Mutations in a minibinder against mitochondrial monothiol glutaredoxin-5

The target was mitochondrial monothiol glutaredoxin-5 from saccharomyceta, with the sequence: MFSRTAFSALAGQALRPRRNPLLSPRFAQLQKSFLSTETRQAIDKAVASAPVVLFMKGTPETPQCGFSRASIQILGLQGVNPEKFTAFNVLEDEELRAGIKEYSEWPTIPQLYVNKEFVGGTDIMMSMHQDGSLAKLLEEQDVLVPAEGESDGSSSS

The starting minibinder had the sequence: RIVSRNYKQRLIEVIQDYLDEAEARAAGGGGDAEAEDRIDDIINLKRMVQRLADDADDLRAIISKLSVYSDDFLRDLADELQDILQ

Modelled complex:
Amino acid sequence: MFSRTAFSALAGQALRPRRNPLLSPRFAQLQKSFLSTETRQAIDKAVASAPVVLFMKGTPETPQCGFSRASIQILGLQGVNPEKFTAFNVLEDEELRAGIKEYSEWPTIPQLYVNKEFVGGTDIMMSMHQDGSLAKLLEEQDVLVPAEGESDGSSSS
Amino acid sequence: RIVSRNYKQRLIEVIQDYLDEAEARAAGGGGDAEAEDRIDDIINLKRMVQRLADDADDLRAIISKLSVYSDDFLRDLADELQDILQ
């Protein structure tokens, strides 16, 4: 779990200050990236930290936005296994908050990832919940709690 | 509950007006985190209404997500949308 780790600690090797005799500083300054190498690498690790990852405002126990609350409620209704789920509170880290939007190319919070793949925000989660495709995705990725009573009748005669 | 034709269209028009206003305020020198949160919530709301809203109860539930943690601008938006549904 990388939530205990500062972003800068994960990417320091990629940012060695080097002289590049072929680069013009003027042109390099004209195209600034919104997402630093350190931030991208830290988000890669956060997205990989669990099979189901939600970037949200607040925590699952105390959501700070109605859309984040809806997303947590959907995951709970789907039966996502808590041992396979991690949430990141973007309100605690402005670099993460801005970075995750650039990383996903999705302009809003919350954002759901399943096995490192961006799924969508609250509107997509709700749509997939209503049409059953979210349940199918989560079942196929084996991230749901086991159904009760499933083992007693698996054999048919 | 009671559903009228074109609620979705009317809601989206109002949401877009508020989004345009919020973006104008942010461009006018108020591009802080609170302005970004406001824009986030309006975009989330618009996409949910566009994608999901088929009846008034669904629309009311979607709109209520806006007002729980919101500033006065977003509360005014939610109130206006709820009035359309009445």
């Amino acid at each position: 779990m990388f939530s205990r780790t500062a972003f800068s600690a994960l990417a320091g090797q990629a940012l060695r200050p080097r002289r590049n005799p072929l680069l013009s500083p003027r042109f390099a300054q004209l195209q600034k990236s919104f997402l630093s190498t350190e931030t991208r690498q830290a988000i890669d690790k956060a997205v990989a930290s669990a099979p189901v990852v939600l970037f949200m405002k607040g925590t699952p126990e105390t959501p700070q936005c109605g859309f984040s609350r809806a997303s947590i409620q959907i995951l709970g209704l789907q039966g996502v296994n808590p041992e396979k789920f991690t949430a990141f509170n973007v309100l605690e880290d402005e670099e993460l908050r801005a970075g995750i939007k650039e990383y996903s190319e999705w302009p809003t919070i919350p954002q759901l990832y399943v096995n490192k793949e961006f799924v969508g925000g609250t509107d997509i989660m709700m749509s997939m919940h209503q049409d059953g495709s979210l349940a199918k995705l989560l079942e196929e990725q084996d991230v749901l709690v086991p159904a009760e009573g499933e083992s007693d009748g698996s054999s048919s005669s | 509950r009671i559903v009228s034709r074109n609620y979705k269209q009317r809601l989206i028009e109002v949401i877009q007006d508020y989004l345009d206003e919020a973006e104008a305020r942010a461009a006018g020198g108020g591009g802080d985190a609170e302005a970004e949160d406001r824009i986030d919530d309006i975009i989330n709301l618009k996409r949910m209404v566009q994608r999901l809203a088929d009846d008034a109860d669904d629309l009311r539930a979607i709109i209520s997500k806006l007002s729980v943690y919101s500033d006065d601008f977003l509360r005014d938006l939610a109130d206006e949308l709820q009035d359309i549904l009445q």

All structures and changes in binding described here were computed, and none was measured.

The first mutant carried D40E, in the binder's second helix, and its predicted binding was greatly reduced. D40 had formed salt bridges with target K57 and K101, whereas the mutant could not be placed reliably on the target. Glutamate keeps the charge and adds only a methylene group, so lost charge was not the explanation, and without a dependable structure the cause remained unclear. The starting design was kept.

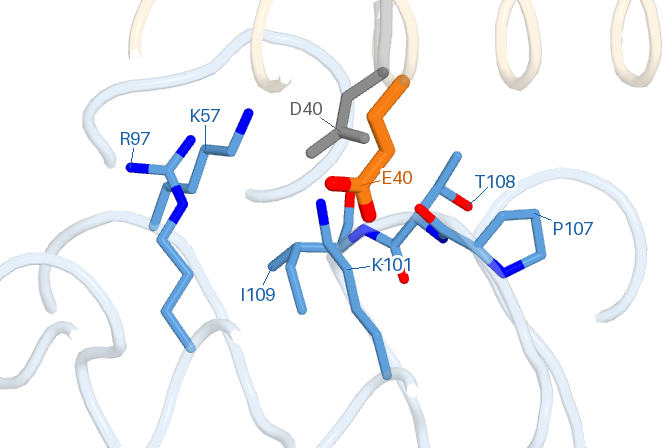
Binder mutation D40E laid onto the earlier design's pose, with the old side chain in gray, the new one in orange, and target residues including K57, R97 and K101 in blue. Each close-up shows one of several predicted models, with close polar atoms joined by dashes; some don't hold up in repeat predictions, and the text doesn't count them.

D37V, one turn earlier in the same helix, was computed to be strongly unfavorable. The aspartate had paired with target K57 and R97, and no trustworthy arrangement of the complex emerged with valine. A hydrophobic side chain cannot balance these positive charges, which probably contributed to the loss.

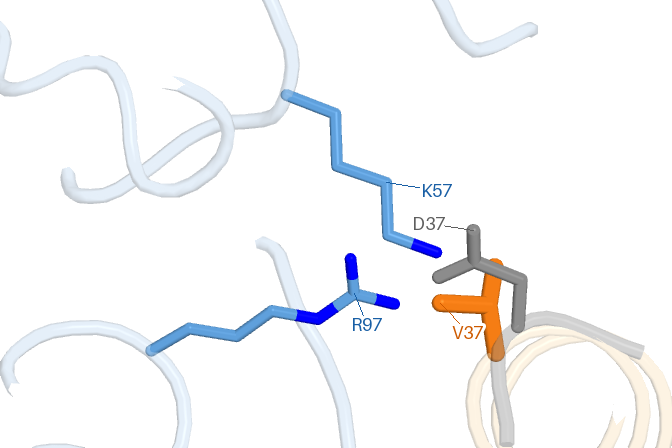
Binder mutation D37V laid onto the earlier design's pose, with target K57 and R97.

With L52I, further along the second helix, predicted binding was essentially unchanged. Leucine had rested against target M126 and S127, while isoleucine made no lasting contact, suggesting that this packing contributed little. The starting design remained the best so far.

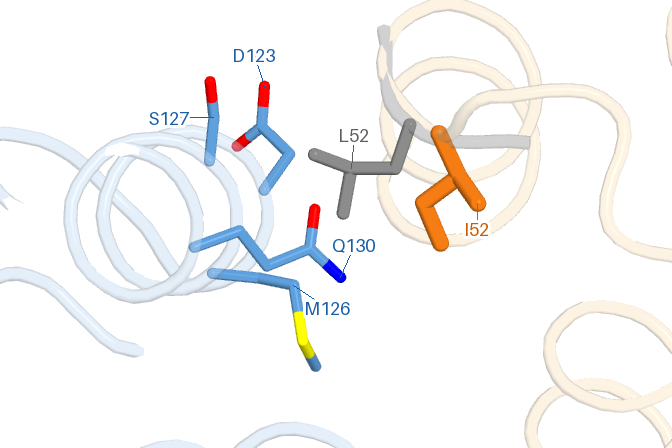
Binder mutation L52I, with target D123, M126, S127 and Q130.

The mutation K65I, in the third helix, improved predicted binding. Lysine had lain against target F67 and A70 without forming a salt bridge, and isoleucine lay against G66 and F67. The position thus faced a largely nonpolar surface, and isoleucine probably covered it without bringing an unpaired charge to the interface. This mutant became the best design so far, and K65I was carried forward.

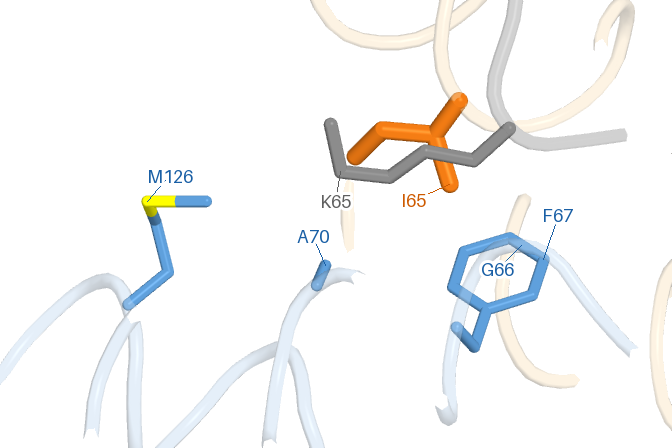
Binder mutation K65I, with target G66, F67, A70 and M126.

When I39V was added in the second helix, the mutant was predicted to bind worse, and it was not kept. Neither residue made steady contact with the target, although a salt bridge between binder E36 and target R97 disappeared. Removing a methyl group may have altered how the helix was supported, but no direct contact explained the result.

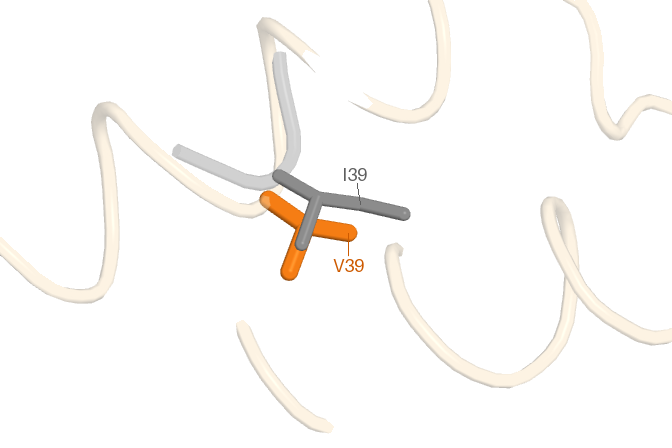
Binder mutation I39V, with no target residue near enough to be drawn.

R47P, in the middle of the second helix, sharply reduced predicted binding. Arginine had packed against target W106 and D123, hydrogen-bonded to T108 and formed a salt bridge with D123, whereas proline only grazed D123. Elsewhere, binder E36 lost its salt bridge with target R97, and binder D40 and R51 lost their packing against target K57 and D123, respectively. New contacts from binder D41, L45 and Y69 did not compensate. Proline lacks the backbone hydrogen-bond donor a helix needs, so it may also have distorted the main binding surface.

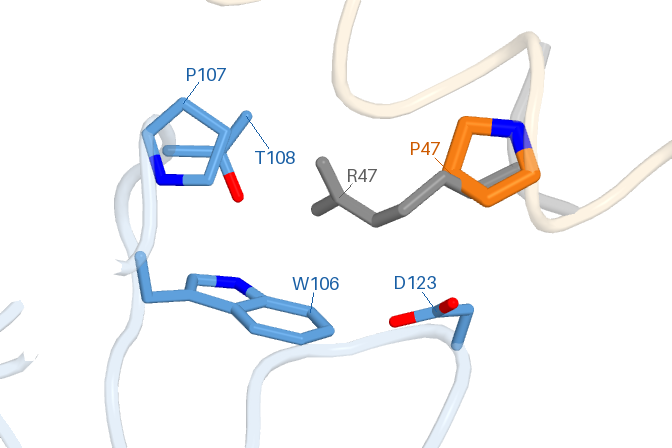
Binder mutation R47P, with target W106, P107, T108 and D123.

At the same position, R47S was computed to be unfavorable. Serine still touched target D123, but the salt bridge, the hydrogen bond to T108 and the packing against W106 were gone. The milder loss than with proline suggested that arginine's reach and charge mattered in themselves, and that proline carried a further structural cost. R47 was retained.

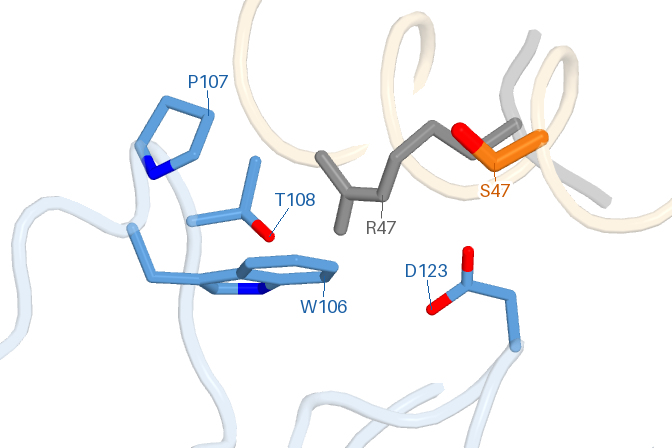
Binder mutation R47S, with target W106, P107, T108 and D123.

The mutant with D41W, also in the second helix, was predicted to bind worse. In the best design so far, D41 packed against target F67, and tryptophan did likewise. However, binder I65 lost contact with target G66 and F67, and binder Y69 lost its hydrogen bond to the backbone of target P63. The bulky ring may have crowded a surface that other binder residues already covered, and the aspartate stayed.

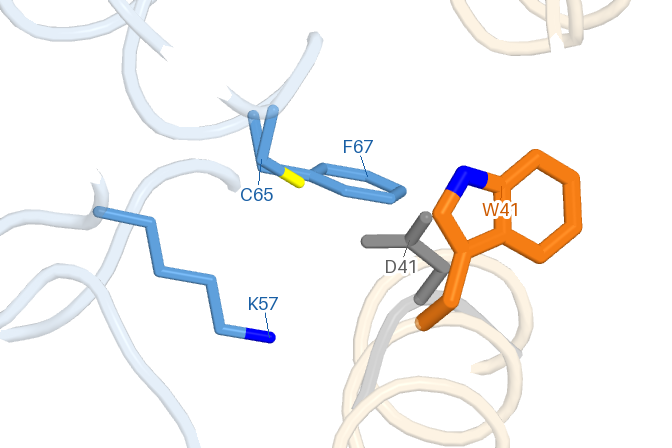
Binder mutation D41W, with target K57, C65 and F67.

N44T, near the center of that helix, reduced predicted binding. Asparagine had packed against target F67 and T108 while hydrogen-bonding to T108 and the backbone of I109. Threonine kept only the contact with F67, probably because its hydroxyl could not reach as far as the amide. Binder Y69 also lost its bond to the target P63 backbone, and a salt bridge gained between binder D41 and target K57 did not make up the difference.

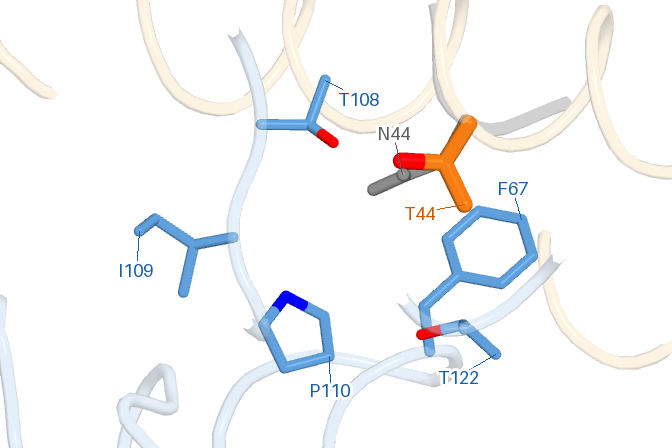
Binder mutation N44T, with target residues including F67, T108 and I109.

For N44E, the computed effect was strongly unfavorable. No reliable model of the complex was obtained, so there were no new contacts to compare with the old. A plausible inference was that a longer, charged side chain, unable to donate hydrogen bonds as an amide does, fitted poorly beside target F67, T108 and I109. N44 was left in place.

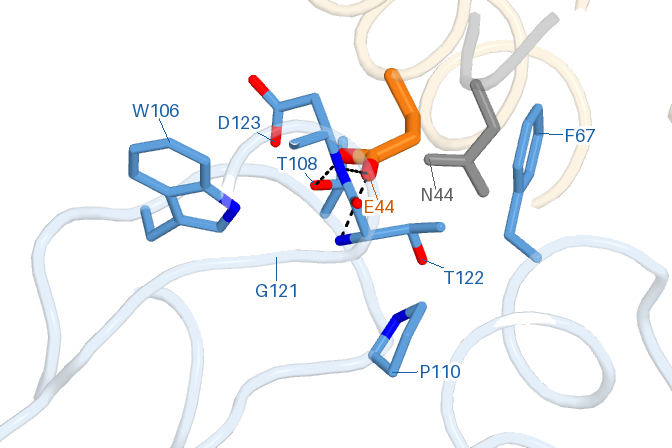
Binder mutation N44E, with target residues including F67, T108, T122 and D123.

The next mutant carried D40S, and predicted binding was much reduced. In the best design so far, D40 lay against target K57 and formed salt bridges with K57, R97 and K101. Serine made only marginal contact with target K57, T108 and I109, and binder E36 lost its salt bridge with target R97. A short, neutral side chain apparently left this basic cluster without its central partner.

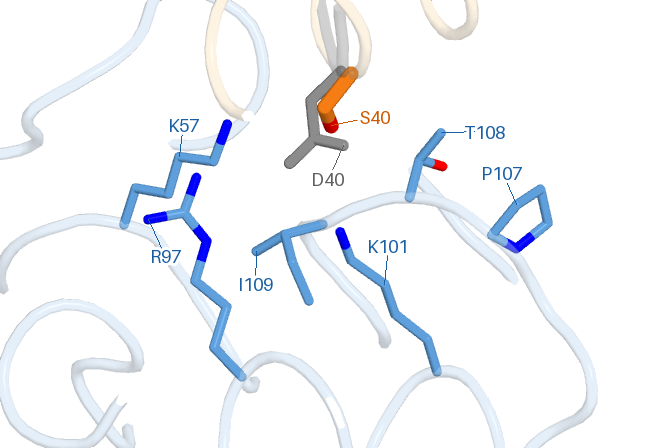
Binder mutation D40S, with target residues including K57, R97, K101 and T108.

With D40Q, the design was predicted to bind far worse. Glutamine hydrogen-bonded to target K57 but could not replace the aspartate's salt bridges. The binder shifted on the target, and its E36 again lost the pairing with target R97. Length and polarity without charge therefore seemed insufficient here.

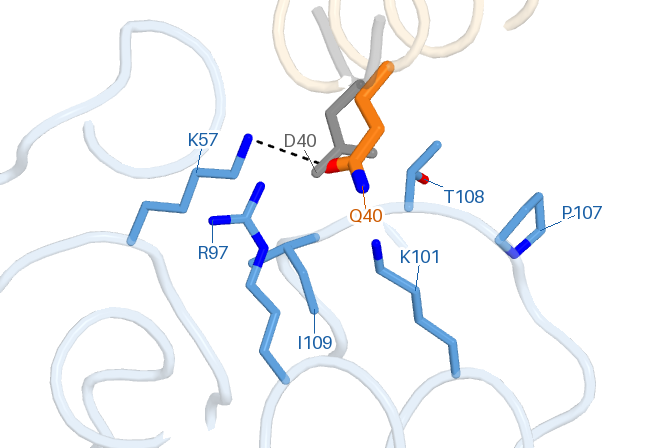
Binder mutation D40Q, with target residues including K57, R97 and K101.

D40N was computed to be highly unfavorable as well. Asparagine merely brushed target P107 and T108. Binder I43 lost its packing against target T108, binder N44 its hydrogen bond to that residue, and binder E36 its salt bridge with target R97, although binder D37 gained one with target K101. Because asparagine closely matches aspartate in size and shape, this mutant gave the clearest indication that the negative charge mattered. None of the neutral replacements was carried forward.

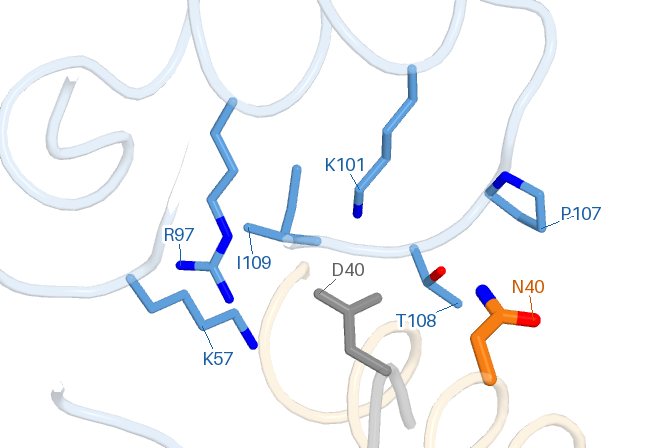
Binder mutation D40N, with target residues including K57, K101, P107 and T108.

Y69W, in the loop after the third helix, left predicted binding about the same. Tryptophan preserved the packing against target Q64, C65 and G66, but not the hydrogen bond from tyrosine to the P63 backbone. Either aromatic ring appeared able to cover this surface, and the hydrogen bond seemed dispensable. Tyrosine was kept.

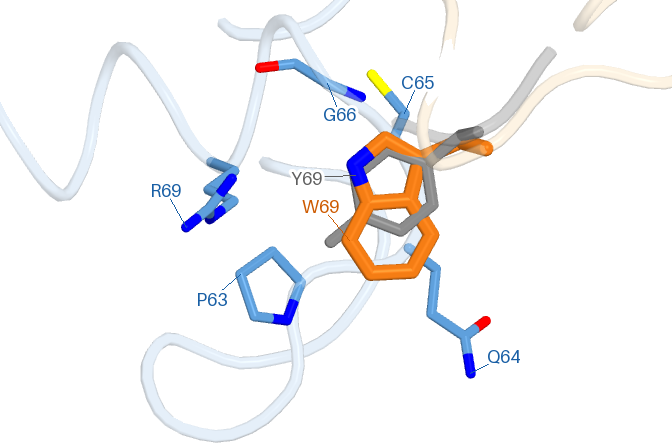
Binder mutation Y69W, with target P63, Q64, C65, G66 and R69.

D40E was then made in the design carrying K65I, and predicted binding was improved. Glutamate maintained the salt bridges with target K57, R97 and K101 and packed against T108 instead of K57, while binder Y69 lost its hydrogen bond to the target P63 backbone. The longer side chain may have served the basic cluster while fitting more closely against the neighboring loop. The same mutation had been strongly unfavorable in the starting design, which differed only at position 65. I65 might have steadied an arrangement that accommodated glutamate, but the contacts did not establish why the outcomes differed. The mutant with both K65I and D40E became the best design so far.

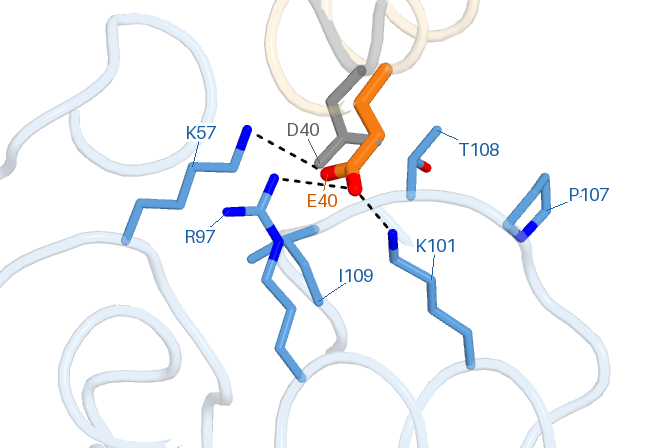
Binder mutation D40E, with target residues including K57, R97, K101 and T108.

On this background, L52Y was computed to be unfavorable and was not retained. Tyrosine kept leucine's packing against target M126 and S127, reached Q130, and added hydrogen bonds to the backbone of M126 and S127. These added contacts did not account for the loss, though accommodating a large ring and removing water from its hydroxyl may have cost more than they returned.

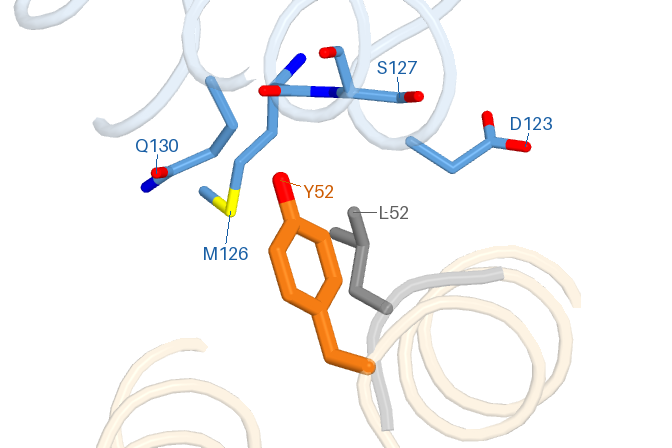
Binder mutation L52Y, with target D123, M126, S127 and Q130.

M48L, in the second helix, made no appreciable difference to predicted binding. Leucine contacted target F67, T122, D123 and M126 just as methionine had, suggesting that this site called for a nonpolar side chain of about that size and had no particular need for sulfur. M48 was kept.

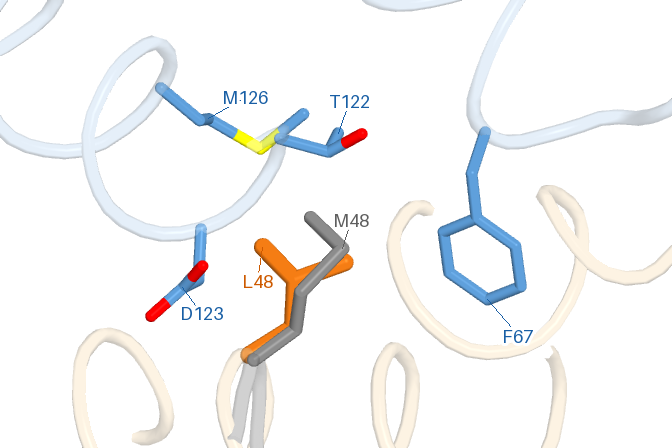
Binder mutation M48L, with target F67, T122, D123 and M126.

The best design overall carried D40E and K65I. It was predicted to bind far better than the starting design, and its interface was modelled with confidence.

Its sequence was: RIVSRNYKQRLIEVIQDYLDEAEARAAGGGGDAEAEDRIEDIINLKRMVQRLADDADDLRAIISILSVYSDDFLRDLADELQDILQ

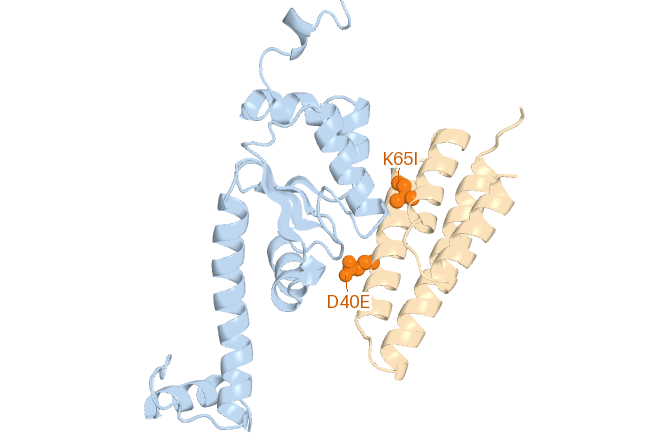
The whole final complex, with the target in pale blue, the binder in pale orange, and the changed side chains E40 and I65 as orange spheres.

Taken together, the predictions favored a binder whose second helix matched the changing chemistry of the target along its length. Acidic side chains at binder positions 36, 37 and 40 faced target K57, R97 and K101. Position 40 needed a negative charge, with glutamate preferred to aspartate only once I65 was present. Asparagine was favored at binder position 44, where it hydrogen-bonded to target T108 and the I109 backbone, and arginine at 47, where it spanned target W106, T108 and D123. Binder R51 also paired with target D123, although, like binder E36, I43 and L66, it was never varied.

Around target G66, F67 and M126, the predictions favored nonpolar side chains of moderate size: isoleucine at binder position 65, methionine or leucine at 48, and leucine or isoleucine at 52. Tyrosine and tryptophan served about equally at 69, against target Q64 to G66. The binder changes to avoid, as computed, were valine at 37, neutral residues at 40, threonine or glutamate at 44, serine and especially proline at 47, bulky aromatic rings at 41 or 52, and shortening I39 to valine, even though that residue made no steady contact with the target.